A binder to this site on a DinB family protein from Ignavibacteriota must cover a largely helical surface where aliphatic side chains lie among acidic, basic and polar ones. Burying the former risks stripping water from the latter without supplying new partners. All structures and binding outcomes here come from computation, not experiment.

Target sequence: MDEYERVALELKNLLSTITQEEFTKIRDPFTKDEDCRSIQSVMKHVVAAGYRYADQFCDFLMKPKENHNYHIYNVLNAIDEFEKVIQLTSETVVGNLQMTREEIQSTLAETRWGQLNIEMMFEHAIVHILRHRRQIEKLLQSGR

Starting antibody Fv: VH: QVQLQESGAEVMKPGASVKISCKATGYDLATYNMEWVKQRPGHGLEWIGEINNRTGETYYNEKFKGKATFTADTSSNTAYMQLSSLTSEDSAVYYCARVFFSDTYWGQGTTLTVSS VL: DIELTQSPATLSVTPGDSVSLSCRASQSVGVNLHWYQQKSHESPRLLIKYIELLVSGIPSRFSGSGSGTDFTLSINSVETEDFGMYFCQQLTGFPRTFGGGTKLEIK

Folding the sequences together gives this model.
């Protein structure tokens, strides 16, 4: 959880330096990956995936899931919505941060990402944030 | 619902120490950091510092180092701030606040009066 | 420390007036500028986060704008429950700092 919060803060800090023009600018119109056309499209994907990870944490912990109604239209509301994803994740997993190895293994389940337990899901969520931060950094540098 | 309930008003003599409590209800204290804020008439709001309630790690505004000490007791879901070597300048309302990025909840405030 | 200067210090108005409150930072705070309301004998209440994002449950007559060092809180058609203190806060620099406040009072 501490590592997840740290990588999340780093992405938020990067977004805080980005203008609205930079956020919406189409940077690779020829990519087949629509999530990579602009920083806005990257962040739409990051927020959507973040809510899917939170839903999977709810499933692992047998907690009720909530509907997620949001719209990403500017850099400020992308920051805000990303923070809501992190907050929901923290609230969902609280009280389970010191699981035993046996407890972790008992969470093993089929997920949309394959057969994973809760520890593997956290590692997946962390790497996802790091990959897309690097992607945003590359988009900012390739703006020529 | 999230609530932060602070301890009641205090009247203290110069040189004493006081410990203000902040009890969280509606959430697990260990999930979020706690910040502490001082408010005096004419001096506005001053950020004292923060504590990670899970790890006990603290960060203090340099102005309050040696004055304020934060602790947390996750088993009672309560955070604490101790103020030492009280002077009349410590007379203020003290707030605890739950902080997560831009999302905050505030305690009701604890009035401290330091008089001889 | 990043200094936040609010003006005016006091604003006397009649309900129904529209007003603007200023907050100026001594250096850029990027997007990390928030607005609080504090009514008499109450704790602060967050109104606007990240310059312009209205907090859930806050009336739409409140809005925020600005960039970098110059920020504005606007209230369109002030209502009687809006009287009180308004503070800006920055979260970019350490320590976190607040403006000195603007008192909105009835004329």
């Amino acid at each position: 959880m501490d590592e997840y919060e740290r990588v999340a803060l780093e992405l938020k800090n990067l977004l805080s330096t980005i203008t609205q023009e930079e956020f919406t600018k189409i940077r690779d119109p020829f990519t087949k990956d629509e999530d990579c056309r602009s920083i806005q499209s990257v962040m739409k994907h990051v927020v959507a995936a973040g809510y899917r990870y939170a839903d999977q944490f709810c499933d692992f912990l047998m907690k009720p899931k909530e509907n997620h109604n949001y719209h990403i239209y500017n850099v400020l509301n992308a920051i805000d919505e990303f923070e809501k994803v992190i907050q929901l994740t923290s609230e969902t997993v609280v009280g389970n941060l010191q699981m035993t190895r046996e407890e972790i293994q008992s969470t093993l389940a089929e997920t949309r990402w394959g057969q994973l337990n809760i520890e593997m899901m956290f590692e997946h969520a962390i790497v996802h944030i790091l990959r897309h931060r690097r992607q945003i950094e590359k988009l900012l540098q390739s703006g020529r | 619902q999230v609530q932060l309930q602070e301890s009641g008003a205090e009247v203290m003599k110069p040189g004493a120490s006081v410990k203000i409590s902040c009890k969280a209800t509606g959430y697990d204290l260990a999930t979020y950091n706690m910040e502490w804020v001082k408010q005096r008439p004419g001096h506005g709001l001053e950020w004292i510092g923060e504590i990670n309630n899970r790890t006990g790690e603290t960060y203090y505004n340099e102005k309050f180092k040696g004055k304020a000490t934060f602790t947390a007791d996750t088993s009672s879901n309560t955070a604490y701030m101790q103020l030492s070597s009280l002077t009349s300048e410590d007379s203020a309302v003290y707030y605890c606040a739950r902080v997560f990025f831009s999302d905050t909840y505030w305690g009701q405030g604890t009035t401290l009066t330091v008089s001889s | 420390d990043i200094e936040l200067t609010q003006s005016p210090a006091t604003l006397s108005v009649t309900p129904g007036d529209s007003v603007s409150l200023s907050c100026r930072a001594s250096q850029s705070v990027g997007v990390n500028l928030h607005w609080y309301q504090q009514k008499s004998h109450e704790s602060p209440r967050l109104l606007i986060k990240y310059i312009e994002l209205l907090v859930s449950g806050i009336p739409s007559r409140f809005s925020g704008s600005g960039s970098g060092t110059d920020f504005t809180l606007s209230i369109n058609s002030v209502e009687t429950e809006d009287f009180g203190m308004y503070f800006c806060q920055q979260l970019t620099g350490f320590p976190r700092t607040f403006g000195g406040g603007t008192k909105l009072e009835i004329k």

Numbering is sequential along each chain. Residues marked heavy-chain or light-chain, and all substitutions, belong to the antibody; the residues they contact belong to the target. Each mutant is built on and compared with the parent sequence, the best design up to that point.

## Heavy-chain T31V

Heavy-chain T31 in CDR-H1 rests against target S90, E91 and V94. Its substitution with valine is computed to be favorable, and the mutant becomes the parent sequence. Valine keeps S90 and V94, while light-chain Y50 gains contact with L76 and light-chain E52 a hydrogen bond to N74. Exchanging a hydroxyl for a methyl preserves the branched shape and probably suits the nonpolar V94.

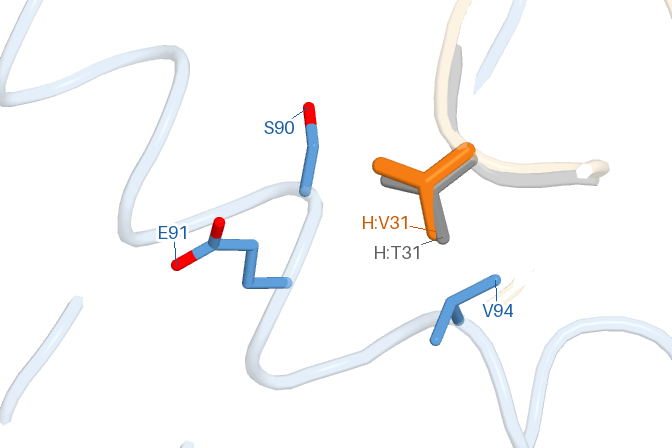
Heavy-chain T31V beside S90, E91 and V94, with the old side chain gray, the new one orange and target residues blue. The close-ups each come from a single predicted structure, whose polar contacts are dashed; some don't hold up in repeat predictions, and the text doesn't count them.

## Heavy-chain F100S and F101H

In CDR-H3, heavy-chain F100 contacts target I86 and Q87, and F101 contacts E83 and I86. Together, F100S and F101H are predicted to weaken binding greatly. The mutant cannot be placed reliably on the target. Smaller, more polar side chains probably cover I86 poorly, although their separate effects are unknown.

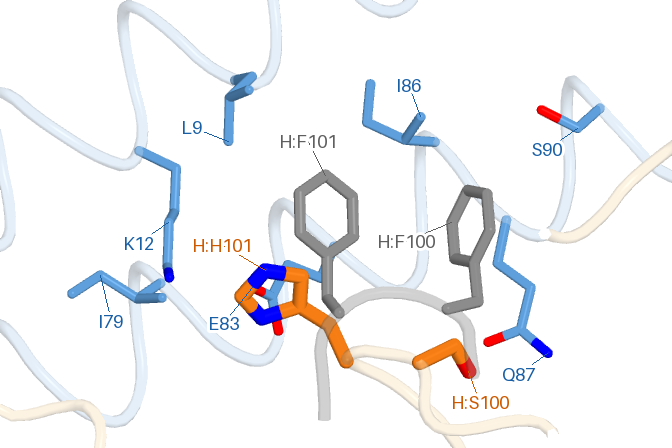
Heavy-chain F100S and F101H, overlaid on the parent pose, near E83, I86 and Q87.

## Heavy-chain V31W

V31W replaces the heavy-chain valine lying against target S90 and V94. This mutant underperforms severely in silico, and its binding orientation is uncertain. The indole is plausibly too bulky for a space that accommodates threonine or valine.

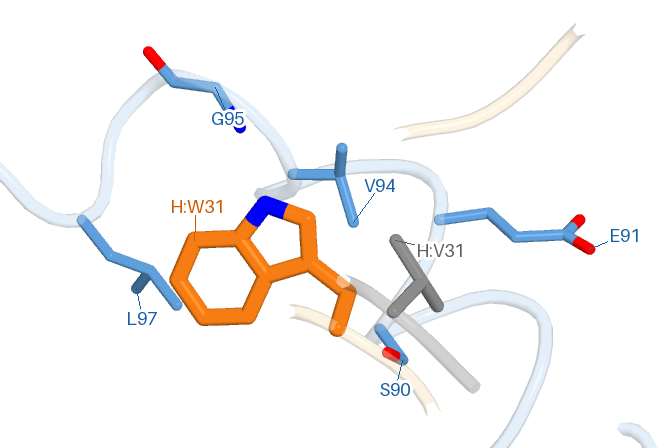
Heavy-chain V31W near S90, E91, V94 and L97.

## Light-chain F94K

Light-chain F94 in CDR-L3 has no consistent contact with the target. F94K leaves predicted binding essentially unchanged and is not retained. Lysine finds no steady partner either, which likely explains the tolerance for such different chemistry.

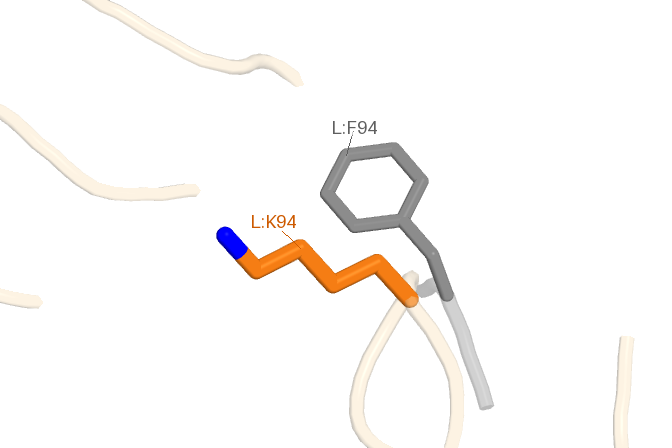
Light-chain F94K, with no target residue near enough to show.

## Heavy-chain Y32H and light-chain N32I

Heavy-chain Y32 lies against target Q87 and E91 and hydrogen-bonds to both, while light-chain N32 in CDR-L1 hydrogen-bonds to K12. Combining Y32H with N32I is expected to reduce affinity sharply. No dependable complex emerges. Histidine has less reach than tyrosine, and isoleucine cannot accept a hydrogen bond from lysine, so either or both may be responsible.

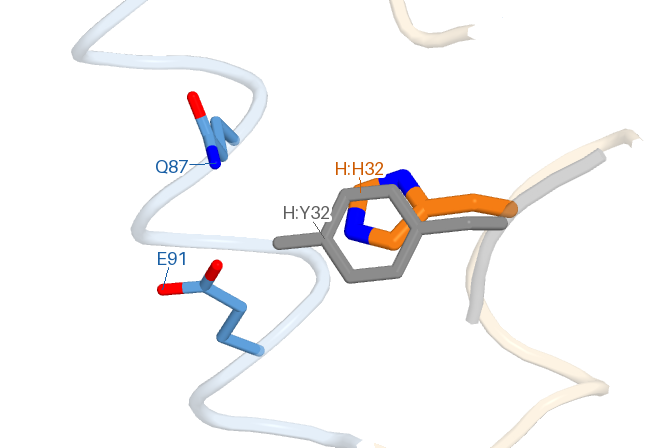
Heavy-chain Y32H near Q87 and E91.

## Light-chain G30L

Light-chain G30 in CDR-L1 makes no sustained target contact. G30L is predicted to strengthen binding and joins the parent sequence. The leucine only grazes S16, which hardly explains the gain. Restricting a flexible glycine position might help the loop hold its shape.

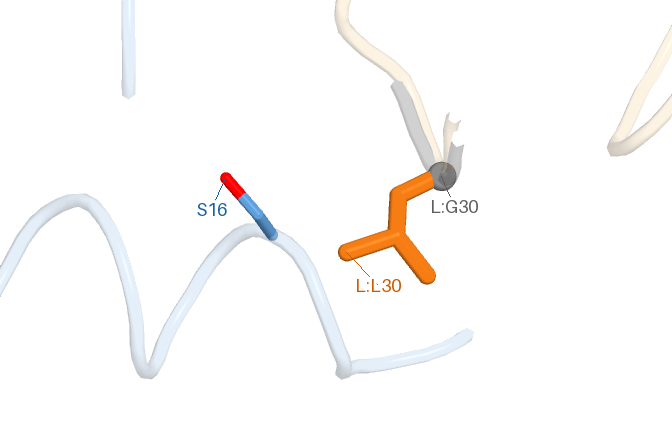
Light-chain G30L beside S16.

## Heavy-chain D28E and V31F

In CDR-H1, heavy-chain D28 touches target V94, and V31 now meets S90, E91 and V94. The pair D28E and V31F is computed to be unfavorable. Glutamate only brushes V94, and phenylalanine lies against V94 and L97, away from S90 and E91. Heavy-chain D103 gains contact with Q87, but heavy-chain Y32 loses its hydrogen bond to Q87 and its packing against Q87 and E91. As with tryptophan, bulk at position 31 may be disruptive, though D28E could contribute.

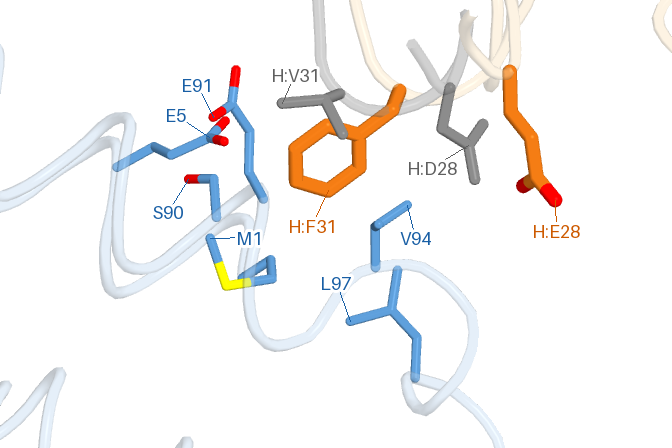
Heavy-chain D28E and V31F near S90, E91, V94 and L97.

## Light-chain N32D and L91R

Light-chain N32 hydrogen-bonds to target K12, whereas light-chain L91 in CDR-L3 has no regular target partner. The mutant carrying N32D and L91R outperforms the parent sequence in silico, and both substitutions are carried forward. Aspartate forms a salt bridge with K12, arginine makes no lasting target contact, and light-chain I51 now reaches L76. A similarly sized side chain with a complementary charge is a plausible source of the gain, but an indirect effect of L91R cannot be excluded.

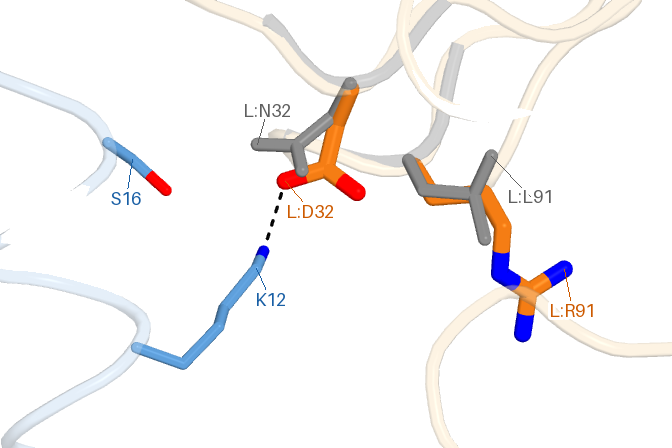
Light-chain N32D and L91R, with K12 and S16.

## Heavy-chain F100M and F101Y

Heavy-chain F100 covers target I86 and Q87, while F101 now spans L9, E83 and I86. F100M with F101Y is computed to be strongly unfavorable. The model offers no trustworthy placement despite the fairly conservative chemistry. The patch may need the shape of phenylalanine: methionine lacks the flat ring, and tyrosine adds a hydroxyl that may be costly to bury. Neither is tested alone.

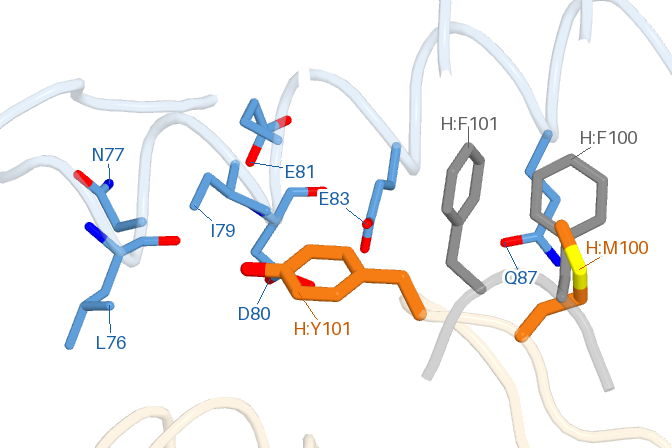
Heavy-chain F100M and F101Y, overlaid on the parent pose, near I79, D80, E83 and Q87.

## Heavy-chain Y32V

Y32V removes the heavy-chain ring and hydroxyl that engage target Q87 and E91. The substitution is expected to reduce affinity. Valine makes no stable contact, and heavy-chain V31, F100 and F101 lose S90, I86 and L9, respectively. New interactions, including a heavy-chain R98 salt bridge to E91 and a heavy-chain D103 hydrogen bond to Q87, do not compensate. Tyrosine therefore appears both to satisfy polar groups and to position its neighbors.

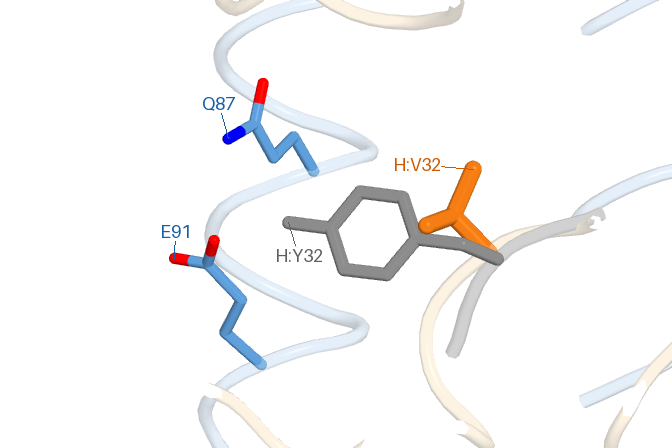
Heavy-chain Y32V near Q87 and E91.

## Heavy-chain T55R

Heavy-chain T55 in CDR-H2 lightly touches target D2. T55R is computed to be about neutral and is not kept. Arginine lies against D2 and forms salt bridges with D2 and E5, and heavy-chain F101 gains contact with K12. Heavy-chain R54 already pairs with these acids, so another positive charge may add little.

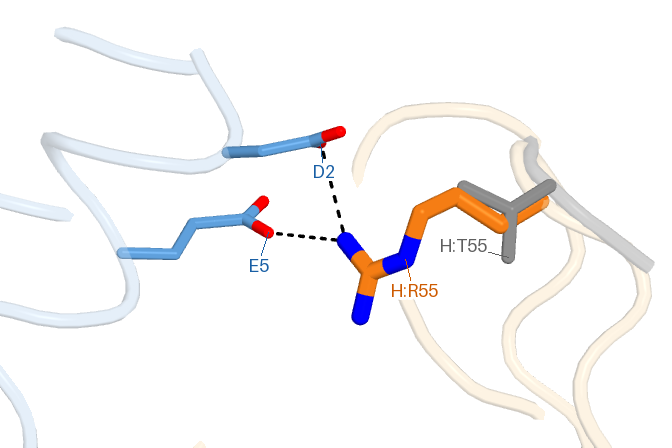
Heavy-chain T55R beside D2 and E5.

## Light-chain E52L

Light-chain E52 in CDR-L2 hydrogen-bonds to target N74 and rests against L76. With E52L, expected affinity hardly moves, and the parent sequence stands. Leucine keeps the L76 contact but loses the hydrogen bond. That bond may be worth little, or a better nonpolar match may offset its loss.

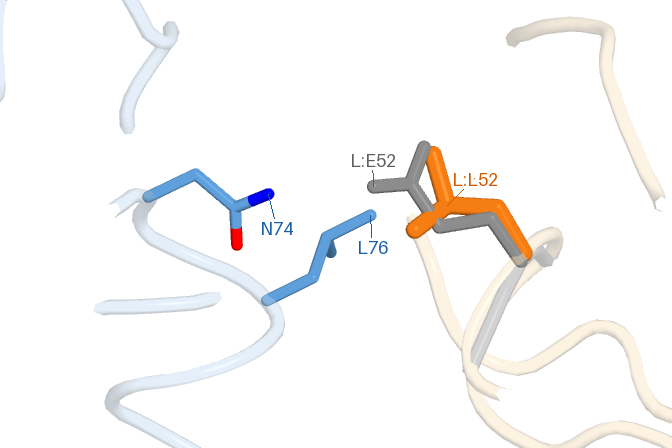
Light-chain E52L beside N74 and L76.

## Heavy-chain Y32L and D103G

Heavy-chain Y32 engages target Q87 and E91, and heavy-chain D103 in CDR-H3 makes marginal contact with Q87. The Y32L and D103G mutant underperforms in silico. Neither new residue holds a target contact, although the backbones of heavy-chain F101 and S102 gain hydrogen bonds to E83. The result echoes Y32V, suggesting that an aliphatic residue cannot replace this tyrosine, but the glycine may also matter.

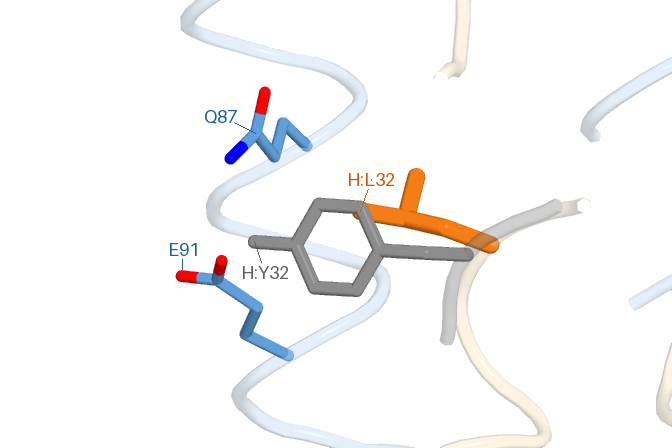
Heavy-chain Y32L near Q87 and E91.

## Light-chain L53I

Light-chain L53 in CDR-L2 lies across target L76, N77 and D80. L53I performs much like the parent sequence in silico and is set aside. Isoleucine retains the same partners, and heavy-chain F101 picks up A8. This surface seems to accept either isomer.

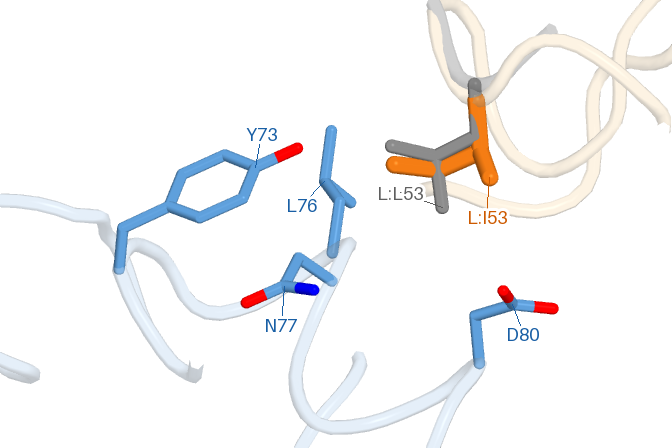
Light-chain L53I near L76, N77 and D80.

## Heavy-chain S102A

Heavy-chain S102 in CDR-H3 just reaches target E83. S102A has no clear effect on predicted binding and is not adopted. Alanine makes the same glancing contact, suggesting that the hydroxyl contributes little.

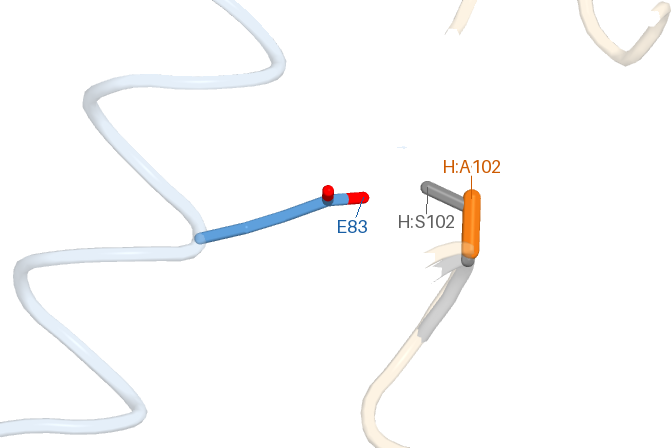
Heavy-chain S102A beside E83.

## What the predictions favor

The best design combines heavy-chain T31V with light-chain G30L, N32D and L91R. It is predicted to bind far more strongly than the starting Fv, with a confidently modelled interface.

Final sequence: VH: QVQLQESGAEVMKPGASVKISCKATGYDLAVYNMEWVKQRPGHGLEWIGEINNRTGETYYNEKFKGKATFTADTSSNTAYMQLSSLTSEDSAVYYCARVFFSDTYWGQGTTLTVSS VL: DIELTQSPATLSVTPGDSVSLSCRASQSVLVDLHWYQQKSHESPRLLIKYIELLVSGIPSRFSGSGSGTDFTLSINSVETEDFGMYFCQQRTGFPRTFGGGTKLEIK

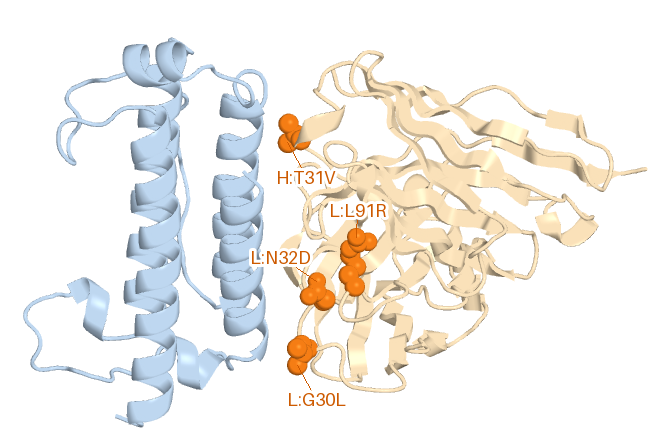
The final complex, with the target pale blue, the binder pale orange and side chains that differ from the start as orange spheres.

On the heavy chain, the predictions favor a compact nonpolar residue at 31 against target S90 and V94, tyrosine at 32 to hydrogen-bond with Q87 and E91, and phenylalanines at 100 and 101 over I86. Heavy-chain R54 supplies the counter-charge for D2 and E5.

On the light chain, they favor leucine over glycine at 30, and aspartate at 32 facing target K12, tested only alongside arginine at 91. Light-chain K49 pairs with D80 and Y50 hydrogen-bonds to E83, though neither is varied. Light-chain positions 50 to 53 cover L76, with leucine tolerated at 52 and isoleucine at 53.

The predictions argue against large aromatics at heavy-chain 31, shorter replacements for heavy-chain Y32, and exchanging both CDR-H3 phenylalanines. Extra positive charge beside the already paired D2 and E5 brings no computed benefit.